Substitutions in a minibinder against a Turicibacter sanguinis Lon protease domain

The target is the Lon proteolytic domain-containing protein from Turicibacter sanguinis.

Target sequence: MPKDGPSAGVAIASALTSALTGRKTRREIGMTGEITLRGRVLEIGSVKEKVIAAHQAGLKEIILPKDNKKNLVKVPNKIKKAFKFHFTDSLEEVLKIVLK

Starting minibinder: SNLTLEGVIEFINDAADIAEEYIKDKKKQKKVRRALANLKNKEAKKAKDIDALLAVLMKALEILDEAGLMDYDEDDQ

Predicted starting complex, target first:
């Protein structure tokens, strides 16, 4: 069952790592996902809505949980072509993308 | 550790943005954002070493945790 919570887990963990390391985040990348205590990135709900909102905010890159790749079929092709999608299943992968 | 005052301030600002985006109850959202702003303005400025910066960072995390933003699941399998 997808996690219907706030979907803030990846964002909080990335901000924390940025503060602890002094490495800045790439603020042009949207982040989605919840994480486990072991750092796995979990499938989320409302993928279409989140991708559309990121597009309206002017973002060109977005991180999605790997298990949400299937949910992109519902996103209009025009929007999909406007984004660089990063599919991740671990916090380590997210951090390699978002930390400078 | 490369934790700096700038880094702690940036974290608190990010936390406030997350609270604004993810907390739907407006009263709870305002309370959390106010607590984060107070932490920034009243405590972070006074942090002069790594231990004080860590203490401020931990308080910011406690505010987020009490708000329910740090619910982490263990894997079921």
């Amino acid at each position: 069952m997808p996690k219907d919570g706030p979907s803030a887990g990846v964002a909080i963990a990335s901000a924390l790592t940025s503060a602890l390391t002094g490495r800045k985040t790439r603020r042009e990348i949207g982040m989605t996902g919840e994480i486990t205590l072991r750092g796995r990135v979990l499938e989320i709900g409302s993928v279409k809505e989140k991708v559309i909102a990121a597009h309206q905010a002017g973002l060109k890159e977005i991180i999605l949980p790997k298990d949400n790749k299937k949910n992109l079929v519902k996103v209009p092709n025009k929007i999909k072509k406007a984004f660089k999608f990063h599919f991740t299943d671990s916090l380590e992968e997210v951090l390699k993308i978002v930390l400078k | 550790s490369n934790l700096t005052l700038e880094g702690v301030i940036e974290f608190i600002n990010d936390a406030a943005d997350i609270a604004e985006e993810y907390i739907k109850d407006k009263k709870k959202q305002k309370k959390v954002r106010r607590a984060l702003a107070n932490l920034k303005n009243k405590e972070a400025k006074k942090a002069k070493d790594i231990d004080a910066l860590l203490a401020v960072l931990m308080k910011a995390l406690e505010i987020l945790d009490e708000a329910g933003l740090m619910d982490y699941d263990e894997d079921d399998q």

All structures and binding outcomes here are computed predictions, and none has been measured.

1. Ile18Gln + Tyr22Val + Asp75Leu greatly reduces predicted binding relative to the starting design, our first reference. In that design, binder Ile18 and Tyr22 sit on helix 1, covering target Ala11 and Ile12 and target Pro6, Ser7 and Ala8 respectively, while Asp75 in the C-terminal tail only grazes target Thr36. The candidate cannot be placed reliably on the target. Making one hydrophobic contact polar and shrinking another is a plausible cause, but the three effects cannot be separated.

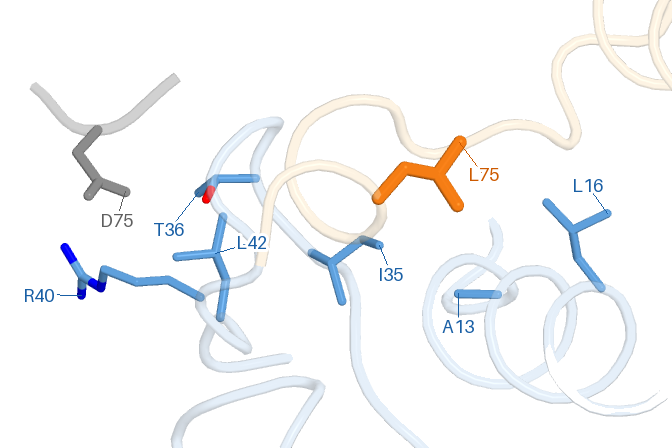
Asp75Leu overlaid on the reference pose near target Ile35, Thr36 and Arg40, with the old side chain gray, the new one orange and target residues blue. Throughout, dashed lines are the polar contacts of just the one model drawn; only those that persist from model to model count as bonds in the text.

2. Asp14Tyr is predicted to destabilize the complex. Binder Asp14, on helix 1, rests against target Ala15 and forms a salt bridge with target Arg27. Tyrosine keeps the Ala15 contact but has no charge to pair with the arginine. Elsewhere, binder Asn2 loses target Thr21 and binder Ile18 loses target Ala11, so the cost probably combines a broken ion pair with a disturbed fit around the bulkier ring.

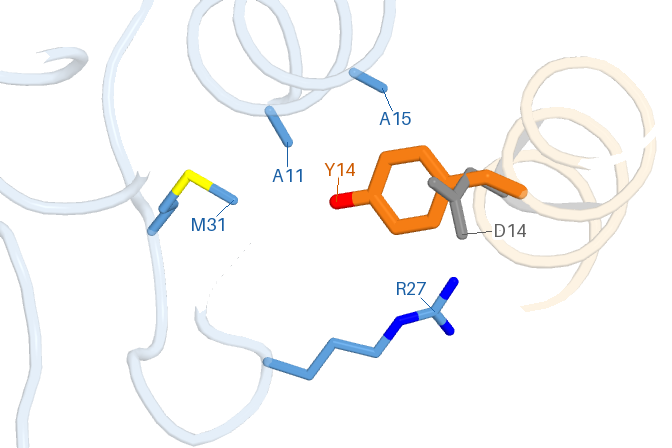
Asp14Tyr beside target Ala11, Ala15, Arg27 and Met31.

3. Asn2Ala + Tyr22His + Met70Leu is inferior by the score. Near the binder's N-terminus, Asn2 hydrogen bonds to the backbone of target Leu20 and Thr21, whereas alanine just brushes Leu20. His22 keeps target Ser7 and Ala8 but loses Pro6. Leu70 packs against target Ile12, which methionine hardly reached, yet that apparently does not offset the losses. The starting design remains the reference.

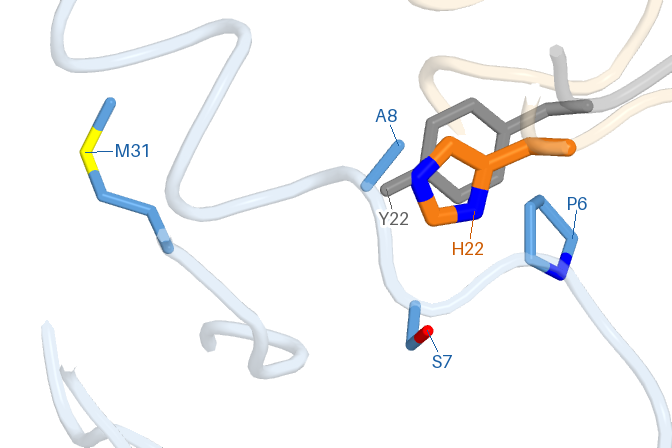
Tyr22His with target Pro6, Ser7, Ala8 and Met31.

4. With Phe11Leu, predicted binding falls sharply. Binder Phe11 projects from helix 1 onto Ala15 and Leu16 of a target helix, and with leucine there is no dependable bound pose. Since this is a single substitution between hydrophobic residues, greasiness alone seems insufficient. The site probably needs the ring's size and flat shape.

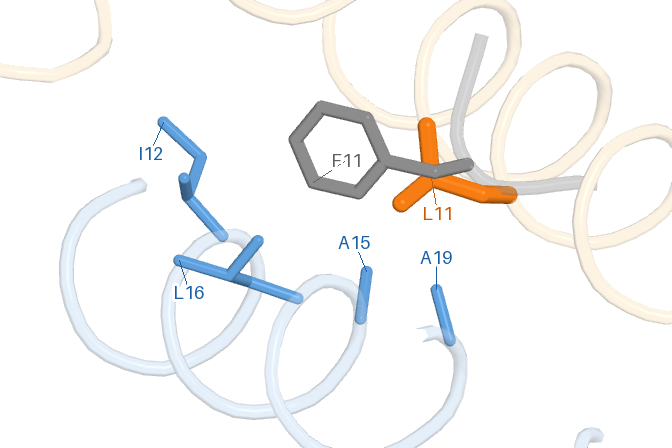
Phe11Leu among target Ile12, Ala15, Leu16 and Ala19.

5. Phe11Val is also predicted to destabilize the complex severely, leaving no trustworthy pose. Valine is shorter still, so it would cover less of target Ala15 and Leu16, and its beta branching is less comfortable in a helix. The shortcoming it shares with leucine is most likely too little side chain to fill the space.

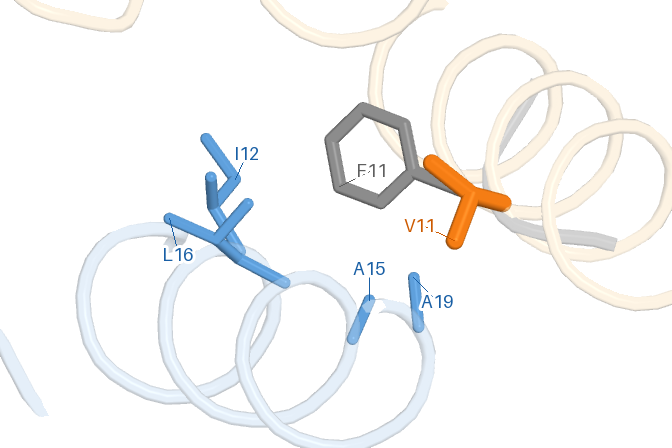
Phe11Val overlaid on the reference pose, with target Ile12, Ala15, Leu16 and Ala19.

6. Tyr22Phe + Lys24Ser + Glu74Tyr improves predicted binding and becomes the reference. Binder Phe22 still lies on target Ser7 and Ala8, though no longer on Pro6. The other two positions, both in binder loops, previously had no stable contact. Ser24 now hydrogen bonds with target Asp4, as suits a small polar residue next to a carboxylate, and Tyr74 lays its ring against hydrophobic target Leu37. Any of the three could contribute, and all are carried forward.

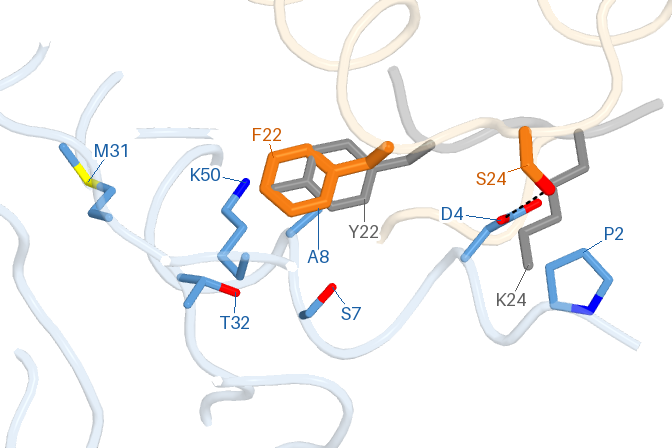
Tyr22Phe and Lys24Ser near target Asp4, Ser7, Ala8, Met31 and Thr32.

7. Asp73Gly is predicted to stabilize the complex further and is kept in the new reference. Binder Asp73, in the tail, makes a backbone-to-backbone hydrogen bond with target Leu37. Glycine instead uses its backbone to bond with Glu34 and Ile35 on a target strand. Having no side chain, it can adopt angles that other residues find difficult, which may let the tail settle along the strand. Binder Phe22 also gains target Thr32, while binder Leu61 loses target Leu16.

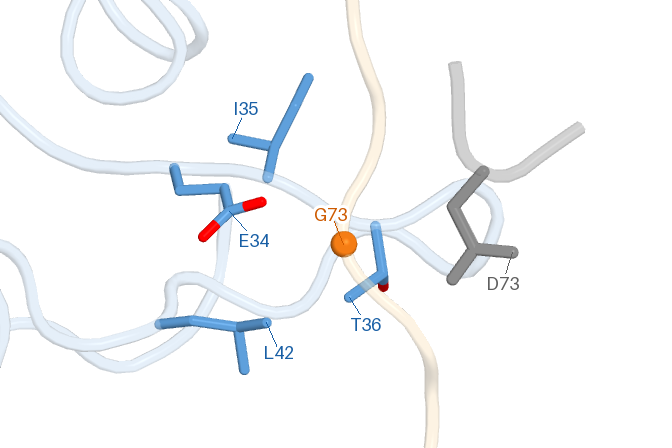
Asp73Gly, with the earlier binder overlaid on the new pose, beside target Glu34, Ile35, Thr36 and Leu42.

8. Gly68Gln + Leu69Phe + Asp75Ile is far inferior by the score, with no convincing docked arrangement. In the reference, binder loop residues Gly68 and Leu69 lightly touch target Gly5, and Leu69 also skims Ala8 and Ile12. Binder Asp75 by now hydrogen bonds to target Thr36 and the backbone of Arg38, packing against both residues. An isoleucine side chain cannot make such bonds, and the two larger residues may crowd the loop. Either effect could account for the result.

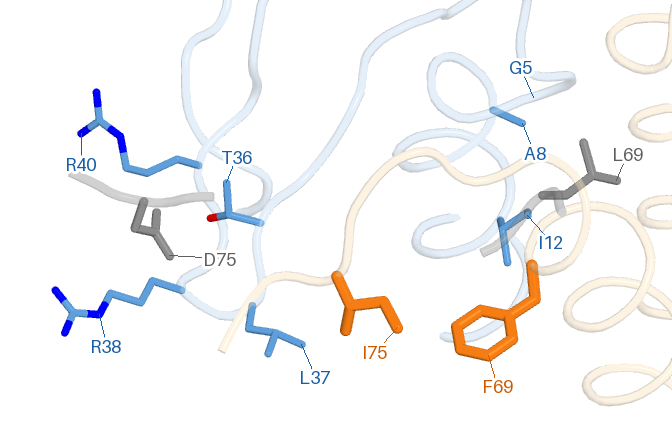
Asp75Ile and Leu69Phe overlaid on the reference pose, near target Gly5, Ala8, Ile12, Thr36 and Arg38.

9. Phe11Arg + Tyr72Phe + Asp76Glu strongly reduces predicted binding, and the binder adopts a different pose. Binder Arg11 makes no lasting contact where phenylalanine covered target Ala15 and Leu16. In the tail, Phe72 preserves the tyrosine's contacts with target Ile35, Thr36 and Leu37, and position 76 has no stable partner either way. Putting a charge on a nonpolar patch makes Arg11 the leading suspect, although it is not tested alone.

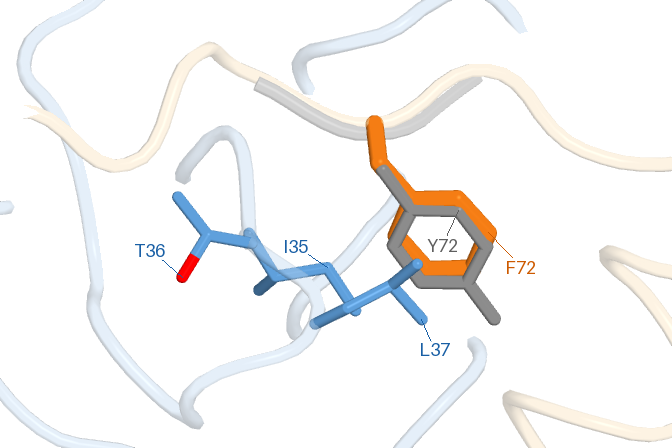
Tyr72Phe against target Ile35, Thr36 and Leu37.

10. For Gly7Val + Phe22His + Tyr72Thr, the predicted destabilization is large and the pose is uncertain. Binder Gly7, on helix 1, just touches target Ala19 and may leave little room for valine. Histidine is more polar than the Phe22 that covers target Ser7, Ala8 and Thr32, and threonine is much smaller than the Tyr72 that spans target Ile35 to Leu37. With three regions changed together, none can be singled out.

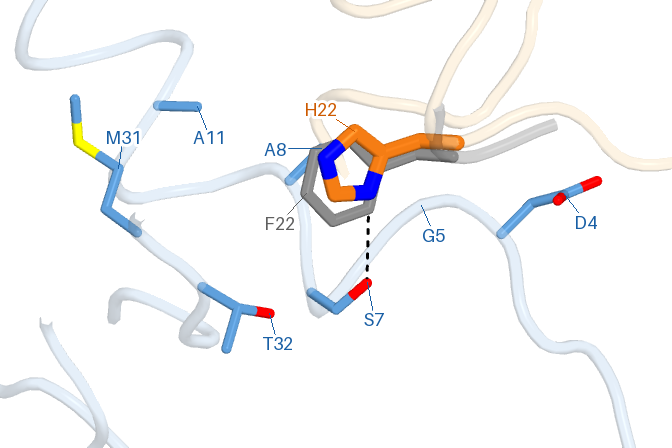
Phe22His near target Ser7, Ala8, Met31 and Thr32.

11. Leu3Val + Phe11Glu + Asp14His lowers predicted binding greatly, and no reliable complex emerges. The substitutions shorten the binder leucine that rests on target Ala19, place an acid over target Ala15 and Leu16, and remove the carboxylate paired with target Arg27. The outcome agrees with the earlier single substitutions at positions 11 and 14, and says little about Val3 itself.

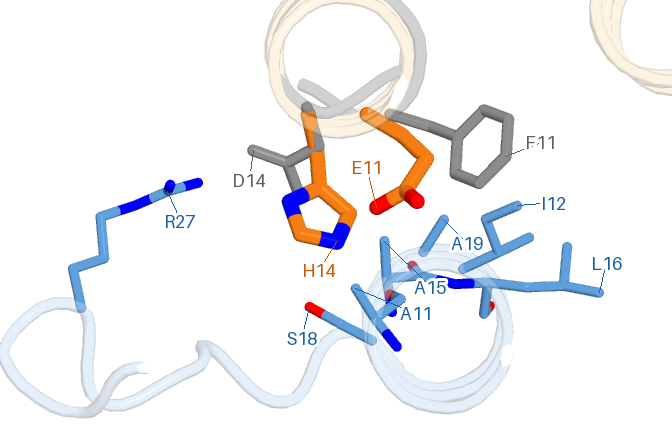
Phe11Glu and Asp14His overlaid on the reference pose, with target Ala15, Leu16, Ala19 and Arg27.

12. Leu3Tyr + Gly7Ala + Lys28Arg ranks far below the reference by the score, and its placement is unresolved. Binder Leu3 and Gly7 both face target Ala19, so enlarging them together could push the surfaces apart. Binder Lys28, on helix 2, forms a salt bridge with target Asp4, and arginine retains the charge needed for that pairing.

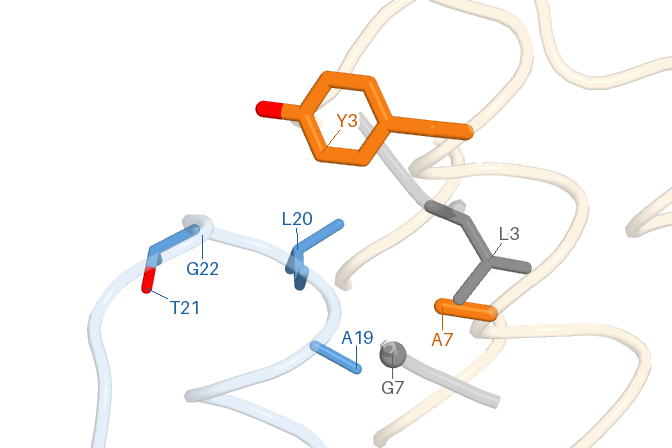
Leu3Tyr and Gly7Ala beside target Ala19, Leu20, Thr21 and Gly22.

13. Lys28Arg alone leaves predicted binding essentially unchanged and is not adopted. The salt bridge to target Asp4 disappears, and binder Arg28 finds no other regular partner, so this ion pair seems to contribute little. By inference, the previous candidate's large drop comes mainly from Leu3Tyr, Gly7Ala or their combination.

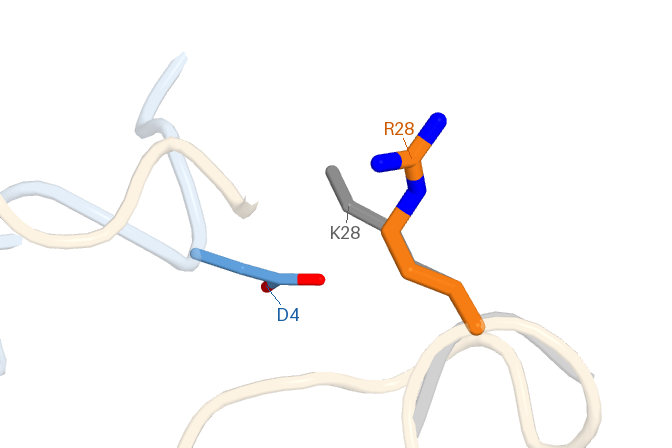
Lys28Arg and target Asp4.

14. Glu10Asn + Asp25Pro + Leu64Asn is predicted to weaken the complex drastically, with no credible pose. Binder Glu10, on helix 1, forms salt bridges with target Lys24 and Arg27, which neutral asparagine cannot replace. Binder Leu64, on helix 3, packs against target Ile12, a poor partner for a polar amide. Binder Asp25 scarcely meets target Asp4, but proline could distort its loop. All three are possible liabilities.

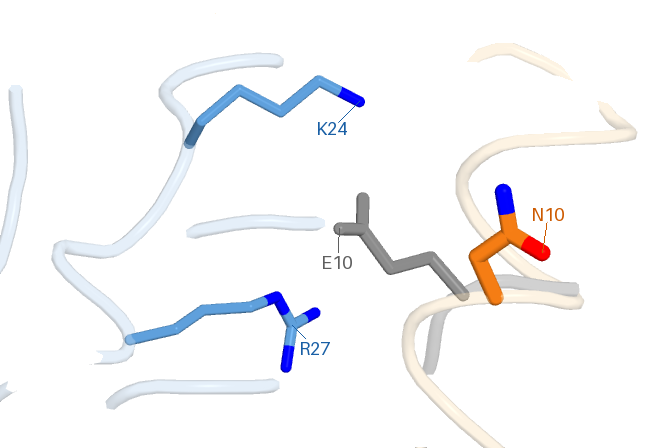
Glu10Asn overlaid on the reference pose, with target Lys24 and Arg27.

15. Gln29Thr + Tyr72Val + Tyr74Glu is superior by the score and takes over as the reference. Binder position 29, on helix 2, has no consistent target contact before or after. Val72 keeps target Leu37 but gives up Ile35 and Thr36. Tyr74 by this stage only skirts target Thr36 and Leu42, as does the restored glutamate. The contacts do not explain the gain, though it shows that neither tail tyrosine is essential in this setting.

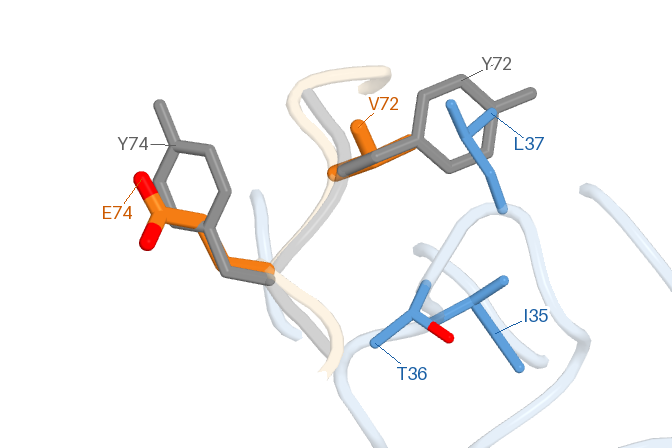
Tyr72Val and Tyr74Glu near target Ile35, Thr36 and Leu37.

16. Phe22Lys reduces predicted binding by a wide margin. Where the binder's ring covers target Ser7, Ala8 and Thr32, lysine holds only Ala8, and binder Gly73 also loses its hydrogen bond to target Glu34. A flexible, charged chain is probably a poor replacement for a broad nonpolar face here, and the effect appears to extend to the tail.

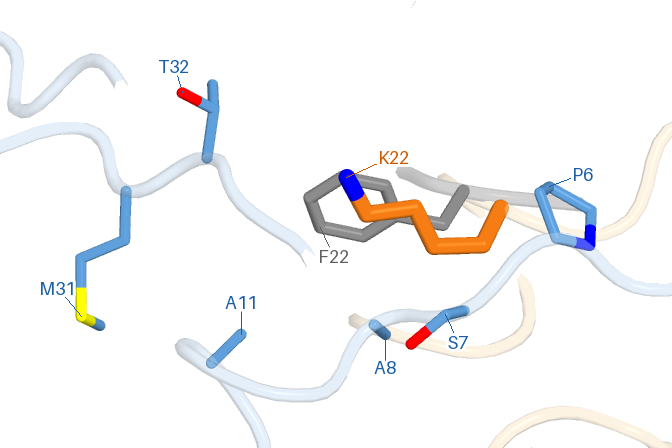
Phe22Lys with target Ser7, Ala8, Met31 and Thr32.

The best design overall is candidate 15. It carries Tyr22Phe + Lys24Ser + Gln29Thr + Tyr72Val + Asp73Gly, with position 74 back at its original glutamate. Its predicted binding is greatly improved over the start, and its interface is modelled with confidence.

Final sequence: SNLTLEGVIEFINDAADIAEEFISDKKKTKKVRRALANLKNKEAKKAKDIDALLAVLMKALEILDEAGLMDVGEDDQ

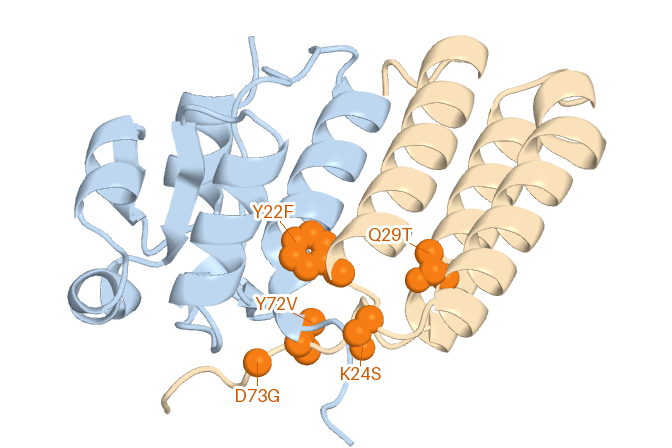
The whole final complex, with the target pale blue, the binder pale orange and the side chains that differ from the start as orange spheres.

For this target, the predictions favor a hydrophobic face laid along the helical surface from target Ser7 to Ala19. The clearest requirements are phenylalanine at binder position 11, over target Ala15 and Leu16, and a large aromatic residue at 22, over target Ser7, Ala8 and Thr32. Binder Leu3, Ile18, Leu57 and Leu64 complete this face, although none is tested alone.

Around that core, the predictions favor an acid at binder position 14 facing target Arg27. The best design also retains Glu6 and Glu10 opposite target Lys24, and Asn2 bonded to the backbone of target Leu20 and Thr21. In the binder's tail, glycine is preferred to aspartate at 73, where it bonds with target Glu34 and Ile35. It is accompanied by Asp75 on target Thr36 and Arg38, and valine suffices at 72 against target Leu37.

The substitutions to avoid, by these predictions, are smaller aliphatic residues at binder position 11, lysine at 22 and tyrosine in place of the acid at 14. Evidence from combined substitutions also argues, less firmly, against a charge at 11, extra bulk at 3 and 7, and polar residues at 18 and 64.